# Tuning a minibinder against an Lrp family regulator

The target was the DNA-binding Lrp family transcriptional regulator from Thermocatellispora tengchongensis.

Target sequence: MERDHDPTGWTFLTRHARALILIHRDPHIRIRDLATAMGTTERTAQNIVADLTADGYLTRLRTGRRTTYLIDSTKSLRYPPAAPLPVSVLLEVLAASAPQAITPAARPSAPML

Starting binder sequence: SPEEEREVIEIAKRLYEVLFPGASDEAKERFLRELREAPPEERKAKMKRMFREMFDEDLRARARRAQ

Predicted structure:
């Protein structure tokens, strides 16, 4: 229950890491859908997005009614400070973009004979 | 190389702690052992697959509880 207090950086990293992954997978995600995916309330999801934005991990771009999020993957997660985990590693490992080898463009996975 | 393979295990340990801080030490060590037992050249790809499966299942479980 009180994991969020030990240490303060860990609290934000856990939920904030999950949010970064979900936003990376869908940069147009709506707060309602983010909250559902995280198993939390819309208010909590909004607070997490606000934290990430204030700390420079996210930038919101608004085009008409569409919000698009940009992630600064060059930043490191806040903790642990001695050996920080880059956001780019987090996103690469957990991206939904495992490419399917069946992409119509012939992928040269077999040697050309 | 041995350094790259050690680095994969270190990354996996840190990432596990970020994503699943409530998990027991035994669960974390079982995860890492499974990675260590994989062929060295396949460890990075296996790490990604294992994390993606665990993360997606955790998200589905959380979504079910929040309904």
């Amino acid at each position: 229950m009180e994991r969020d207090h030990d240490p303060t950086g860990w609290t934000f990293l856990t939920r904030h890491a999950r949010a970064l992954i979900l936003i990376h997978r869908d940069p147009h995600i709506r707060i309602r859908d983010l909250a559902t995916a995280m198993g939390t309330t819309e208010r909590t999801a909004q607070n997490i997005v606000a934290d990430l934005t204030a700390d420079g991990y996210l930038t919101r771009l608004r085009t008409g009614r569409r919000t698009t999020y940009l992630i600064d993957s060059t930043k490191s997660l806040r903790y642990p400070p001695a050996a920080p985990l880059p956001v780019s590693v987090l996103l690469e490992v957990l991206a939904a973009s495992a490419p399917q080898a069946i992409t119509p463009a012939a992928r040269p996975s077999a040697p050309m004979l | 190389s041995p350094e790259e393979e050690r680095e994969v295990i270190e990354i996996a340990k840190r990432l596990y702690e970020v994503l699943f801080p409530g998990a027991s030490d035994e669960a974390k060590e079982r995860f890492l052992r499974e990675l260590r037992e994989a062929p060295p050249e396949e460890r990075k790809a296996k790490m990604k697959r294992m994390f993606r499966e665990m993360f997606d299942e955790d998200l589905r479980a959380r979504a079910r509880r929040a309904q």

All structures and binding effects described here were predicted by computer, and none was measured in a laboratory.

## Round 1

The computed result of p.Lys44Ala/p.Phe55Met was far weaker binding. Binder Phe55 had rested against target Arg18, Ile21, Arg25 and Leu94, while binder Lys44 had only grazed target Glu92. The variant could not be placed reliably on the target. Losing a broad aromatic surface may have mattered, but the two mutations were not tested separately.

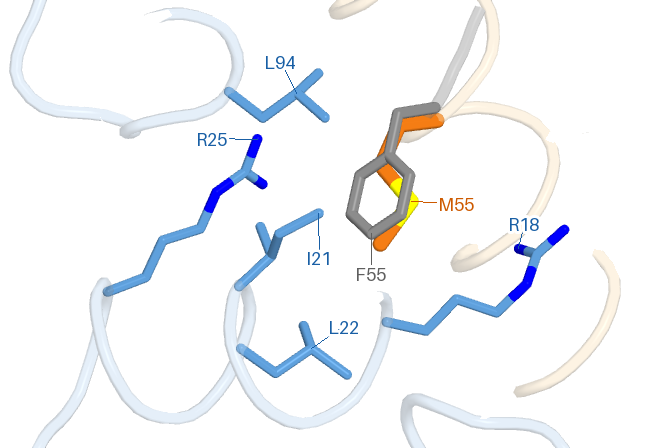
p.Phe55Met laid onto the earlier design's pose, with the old side chain gray, the new one orange, and target Arg18, Ile21, Leu22, Arg25 and Leu94 blue. In every panel, a dashed line is a polar contact in that particular model; the description keeps to bonds found in a majority of the models.

## Round 2

What p.Pro21Asp/p.Arg52Asn did was boost predicted binding. Binder Arg52 had hydrogen-bonded to the backbone of target Glu92, Val93 and Ala95. Asparagine kept the bond to target Val93 and the packing against Leu94, and added a hydrogen bond to target Arg25, whose positive charge may have suited a neutral neighbor better. Binder Asp21 merely brushed target Thr14, where proline had packed. Both mutations were carried forward.

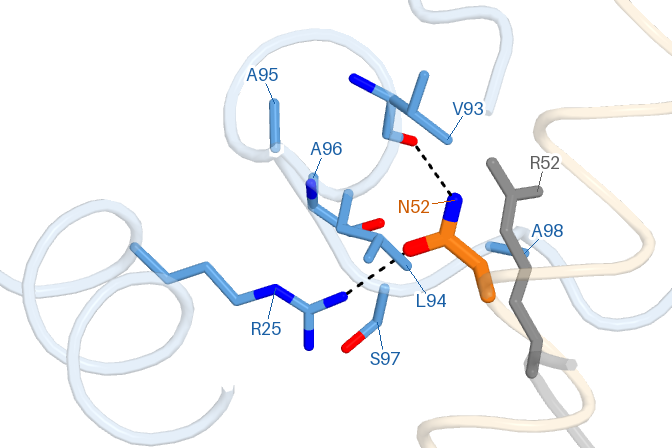
p.Arg52Asn with target Arg25 and Val93 through Ala98.

## Round 3

Modeling suggested that, upon p.Leu15Tyr/p.Val18Leu/p.Arg49Asp, the binder lost much of its affinity. Binder Leu15 had nestled against target Leu85, Leu90 and Val93, a nonpolar patch perhaps ill suited to tyrosine's bulk and hydroxyl. Binder Val18 had contacted target Thr14, Leu77 and Tyr79, and binder Arg49 had scarcely reached target Ala98. No trustworthy complex emerged, leaving the cause unresolved.

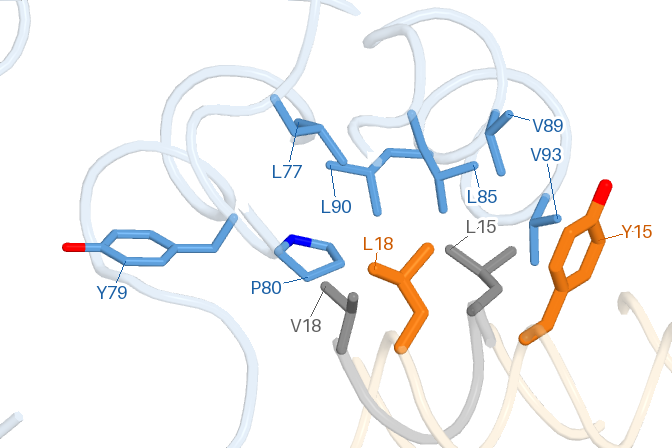
p.Leu15Tyr/p.Val18Leu with target Leu77, Tyr79, Leu85, Leu90 and Val93.

## Round 4

In the predictions, p.Arg14Pro/p.Asn52Asp appeared highly detrimental to binding. Binder Arg14 had hydrogen-bonded to the backbone of target Ala83 and Pro84, and binder Asn52 to target Arg25 and Val93. No dependable arrangement was found, but either mutation could have contributed: proline tends to disrupt helices, and aspartate cannot replace asparagine as a hydrogen-bond donor.

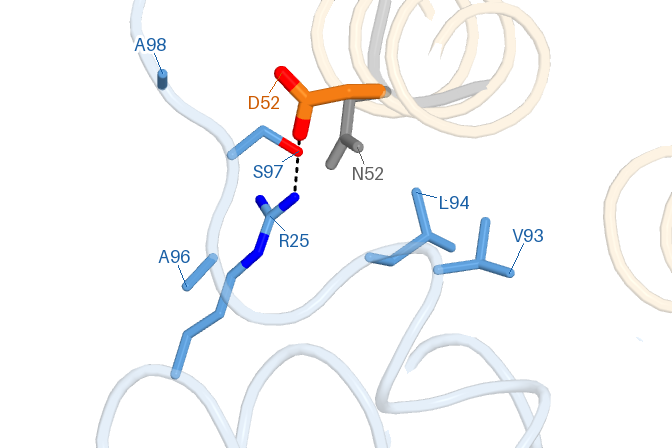
p.Asn52Asp with target Arg25, Val93 and Leu94.

## Round 5

Predicted binding after p.Asn52Arg/p.Phe55Trp deteriorated sharply. The restored binder Arg52 lacked the hydrogen bond to target Arg25, and binder Trp55 traded target Leu22 and Arg25 for Thr14 and Ala17. Elsewhere, binder Arg14 lost its bond to target Ala83, and binder Lys44 its salt bridge with target Glu92. The larger ring may have fitted poorly, though its effect was not isolated.

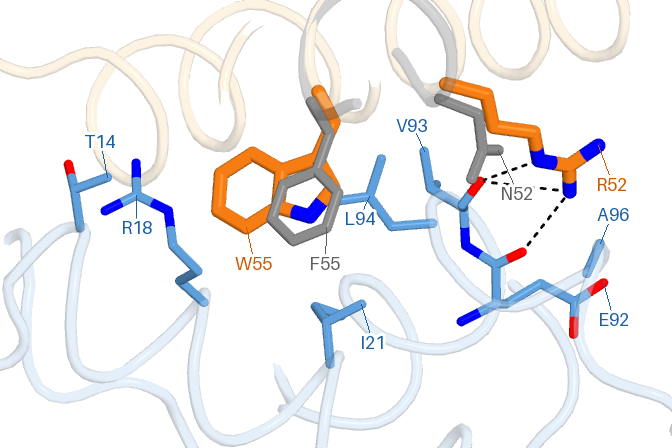
p.Asn52Arg/p.Phe55Trp with target Thr14, Arg18, Ile21, Glu92, Val93 and Leu94.

## Round 6

Grafting p.Asp21Gly/p.Ala45Glu/p.Asp56Ser onto the best design so far loosened its predicted grip. Binder Asp56 had formed a salt bridge with target Arg25, whereas serine found no lasting partner. Binder Gly21 only skimmed the target, and binder position 45 made no steady contact in either form. The missing charge pair was one plausible cause, and glycine's flexibility another.

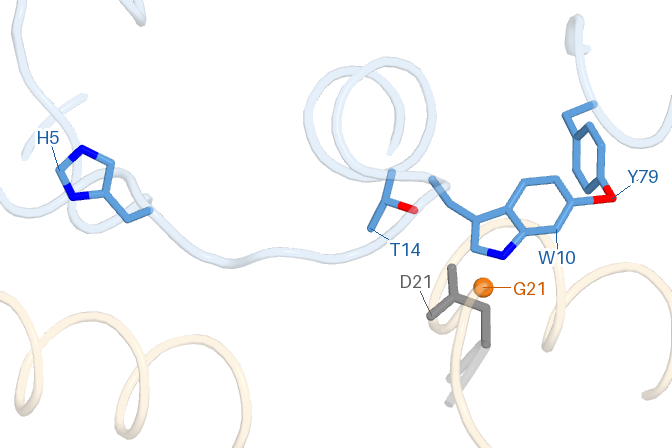
p.Asp21Gly with target His5, Trp10, Thr14 and Tyr79.

## Round 7

For p.Phe51Tyr/p.Asp58Gln/p.Leu59Ile, the computation gave weaker binding. Binder Asp58 had made a salt bridge with target Arg18, which neutral glutamine hardly reached. Binder Tyr51 still met target Val93, and binder Ile59 added target Ala37 to the existing Leu22 contact. The binder also shifted, and the extra packing may not have made up for the lost charge pair.

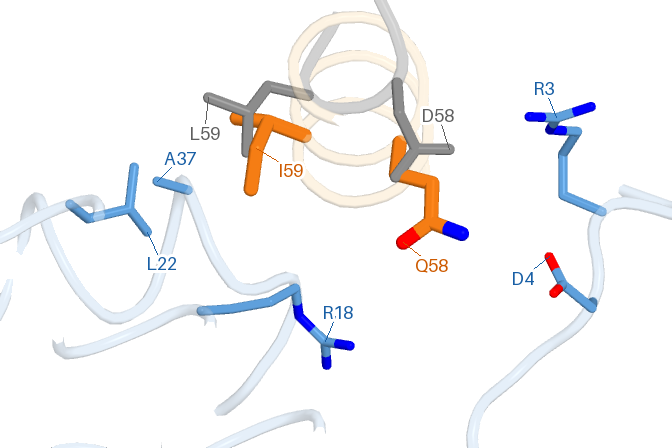
p.Asp58Gln/p.Leu59Ile with target Arg18, Leu22 and Ala37.

## Round 8

The effect of p.Phe55Ile/p.Ala66Glu was to reduce predicted binding greatly. Binder Ile55 reached only target Leu13 and Ile21, giving up Arg18, Leu22, Arg25 and Leu94, while binder position 66 stayed against target Gly39. As the binder moved, its Val18 lost the backbone bond to target Thr14 and its Leu19 left target Leu94. Isoleucine probably could not span the surface that phenylalanine had covered.

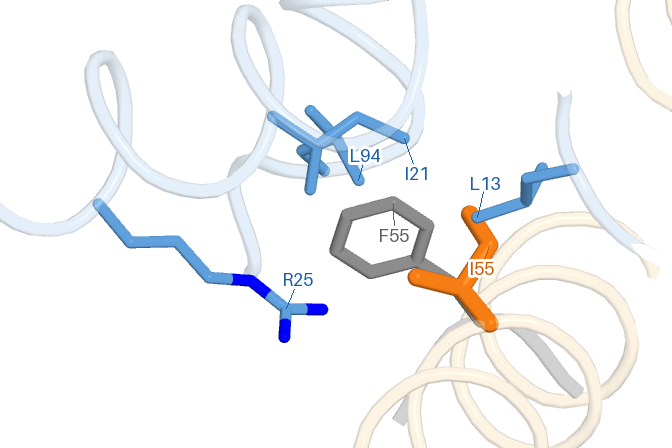
p.Phe55Ile with target Leu13, Ile21, Arg25 and Leu94, the old binder laid onto the new pose.

## Round 9

With p.Leu15Trp/p.Leu19Trp/p.Phe20Trp, modeling indicated a large loss of affinity. The two binder leucines had between them covered target Leu85, Leu90, Val93 and Leu94, while binder Phe20 had lightly touched target Thr14 and Arg18. The variant had no convincing placement. Three bulky rings so close together may have overcrowded the interface or the binder's own fold.

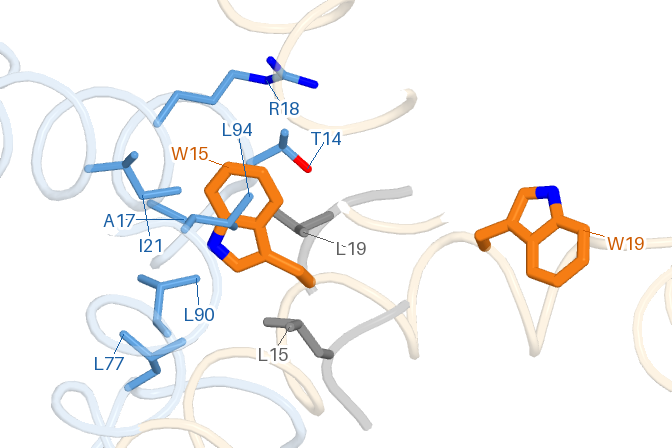
p.Leu15Trp/p.Leu19Trp laid onto the earlier design's pose, with target Thr14, Ala17, Arg18, Ile21, Leu77, Leu90 and Leu94.

## Round 10

In the models, p.Leu59Val/p.Arg62Lys appeared strongly beneficial to binding. Binder Val59 sat against target Ala37, whereas leucine had met target Leu22. Binder Lys62, like the arginine before it, lay near the similarly charged target Arg18, but it also packed against target Met38 and Gly39. The smaller side chains may have let this end of the helix settle more closely. Both mutations were kept.

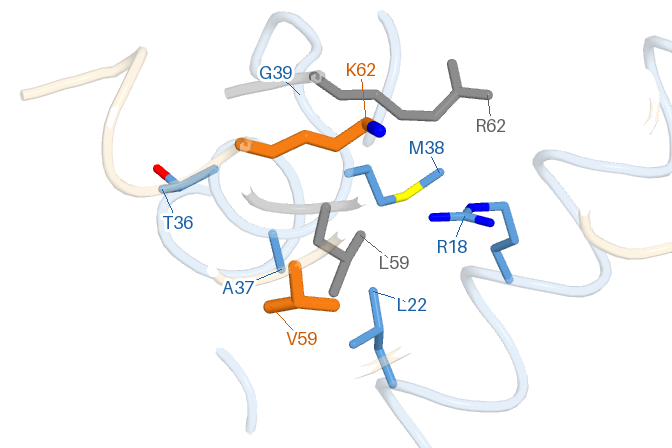
p.Leu59Val/p.Arg62Lys with target Arg18, Leu22 and Thr36 through Gly39.

## Round 11

After p.Val18Leu/p.Lys44Tyr/p.Phe51Leu, predicted binding improved. Binder Leu18 retained target Thr14 and Tyr79 and also reached Ala17. Binder Tyr44 replaced a salt bridge to target Glu92 with a hydrogen bond and leaned on target Val93, while binder Leu51 released that valine but kept target Leu94. Binder Asp21 also gained a hydrogen bond to target Thr14. The trio perhaps covered the nonpolar surface better, and all three were carried forward.

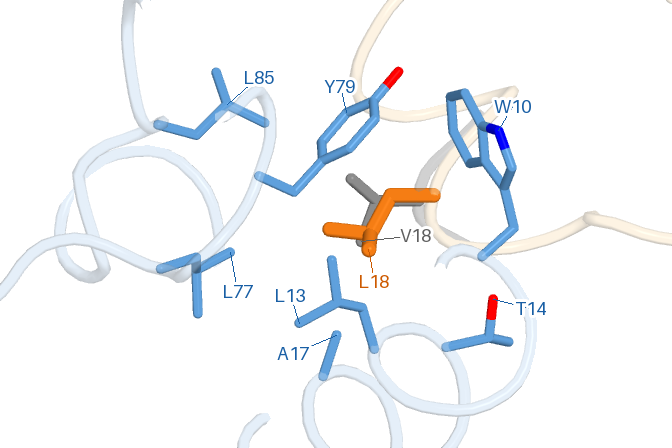
p.Val18Leu with target Thr14, Ala17, Leu77 and Tyr79.

## Round 12

Adding p.Leu18Trp/p.Tyr44Leu to the best design so far greatly loosened its modeled grip. Binder Trp18 lost target Ala17 but gained target Leu77 and a bond to the backbone of Tyr79. Binder Leu44 kept neither of tyrosine's contacts, and binder Leu19 came away from target Ile21. The new contacts apparently did not offset these losses.

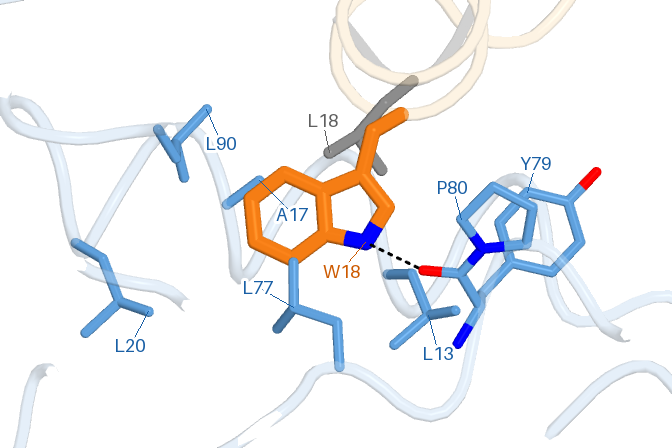
p.Leu18Trp with target Ala17, Leu77, Tyr79 and Leu90.

## Round 13

Computation for p.Leu18Val/p.Asn52Arg pointed to weaker binding. Both mutations restored starting residues. Binder Val18 exchanged target Ala17 for Leu77, and binder Arg52 recovered backbone bonds to target Glu92 and Ala95 but lost target Arg25. This agreed with rounds 2 and 11, without showing which position mattered more.

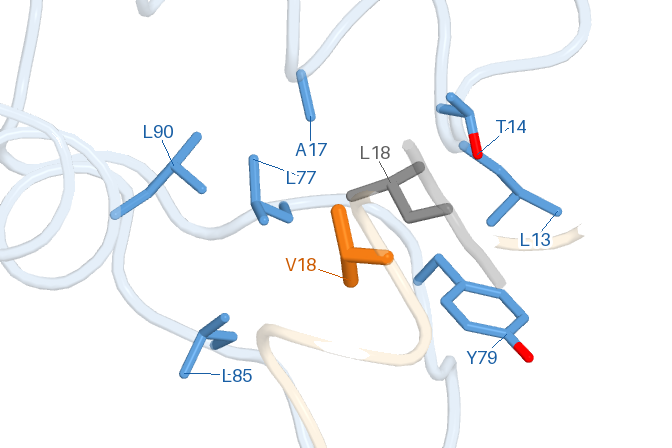
p.Leu18Val with target Thr14, Ala17, Leu77 and Tyr79.

## Round 14

What p.Leu18Ile/p.Leu19Asp did was cut predicted binding severely. Binder Leu19 had lain against target Ile21, Leu90 and Leu94, but aspartate preserved only the backbone bond to target Arg18. Binder Ile18 swapped target Ala17 and Tyr79 for Leu85, and binder Leu51 lost target Leu94. Placing a charge against such an oily surface was probably costly.

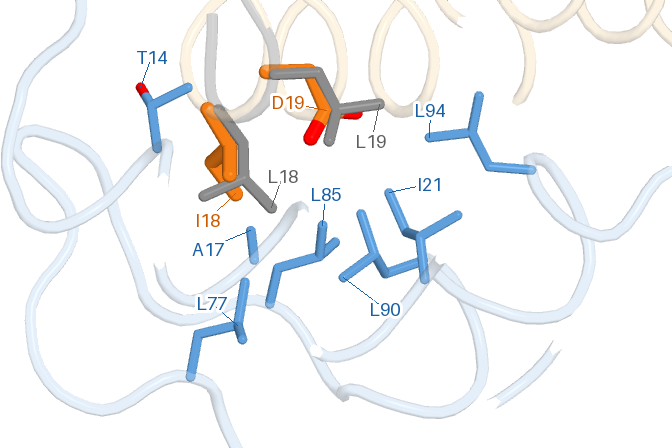
p.Leu18Ile/p.Leu19Asp with target Thr14, Ala17, Ile21, Leu85, Leu90 and Leu94, the old binder laid onto the new pose.

## Round 15

Modeling suggested that p.Asp21Pro/p.Tyr44Lys/p.Lys62Arg cost the binder affinity. Binder Pro21 touched target Thr14 without aspartate's hydrogen bond, and binder Lys44 held neither target Glu92 nor Val93. Binder Arg62 left target Gly39 and pressed against the positive target Arg18. New contacts, including a salt bridge from binder Lys48 to target Glu92, seemingly did not compensate.

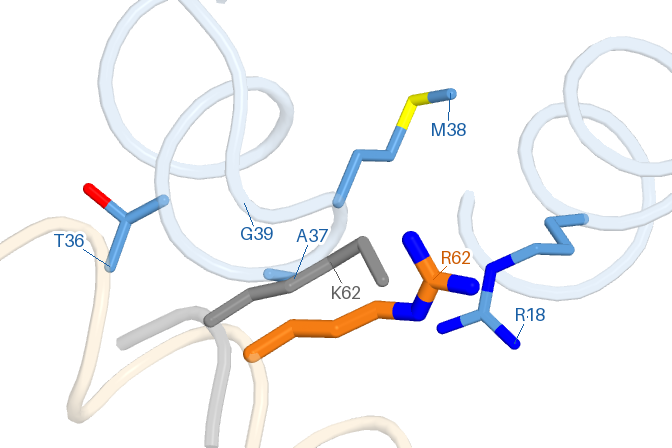
p.Lys62Arg with target Arg18 and Thr36 through Gly39.

## Round 16

By prediction, p.Asp58Gln/p.Val59Tyr appeared very detrimental to binding. Binder Gln58 turned the salt bridge with target Arg18 into a hydrogen bond, while binder Tyr59 met target Ala37 just as valine had. Losing the charge may have hurt, as in round 7, but the contacts did not explain the size of the drop.

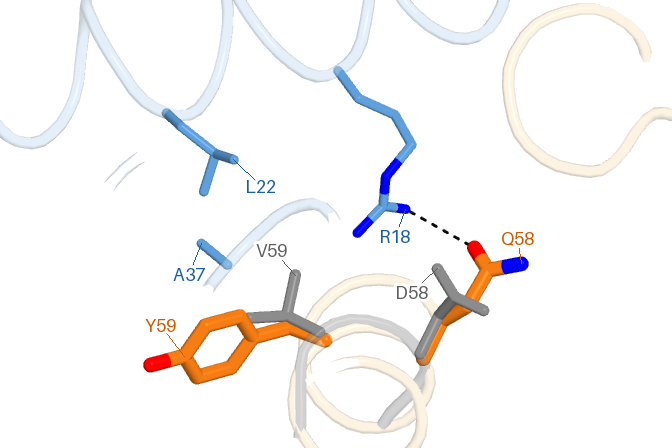
p.Asp58Gln/p.Val59Tyr with target Arg18, Leu22 and Ala37.

## The final design and what the target wants

The best design came from round 11 and included the mutations from rounds 2 and 10. Its interface was modeled with confidence, and its predicted binding was far better than that of the starting binder.

Final sequence: SPEEEREVIEIAKRLYELLFDGASDEAKERFLRELREAPPEERYAKMKRMLNEMFDEDVRAKARRAQ

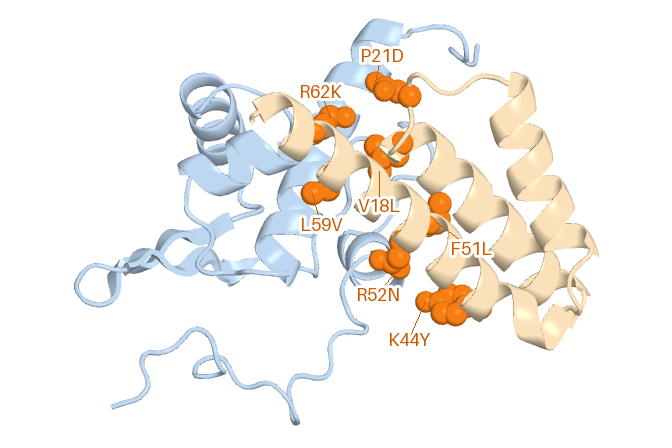
The whole final complex, with the target pale blue, the binder pale orange, and side chains that differ from the start as orange spheres.

Because mutations always came in groups, preferences at single positions remained inferences. The predictions favored a nonpolar core of binder Leu15, Leu18, Leu19, Leu51 and Phe55, covering target Ala17, Ile21, Leu90, Val93 and Leu94. Beside it, they favored acidic binder Asp56 and Asp58 opposite target Arg25 and Arg18, with neutral binder Asn52 linking target Arg25 to the backbone of Val93.

Around that core, the preferred binder residues were hydrogen-bonding Asp21 and Tyr44, facing target Thr14 and Glu92. Compact binder Val59 and slender Lys62 suited the target stretch from Ala37 to Gly39.

The predictions disfavored binders that put tryptophan into the core, replaced Phe55, placed a charge at position 19, put proline at position 14, or neutralized either aspartate facing the target's arginines.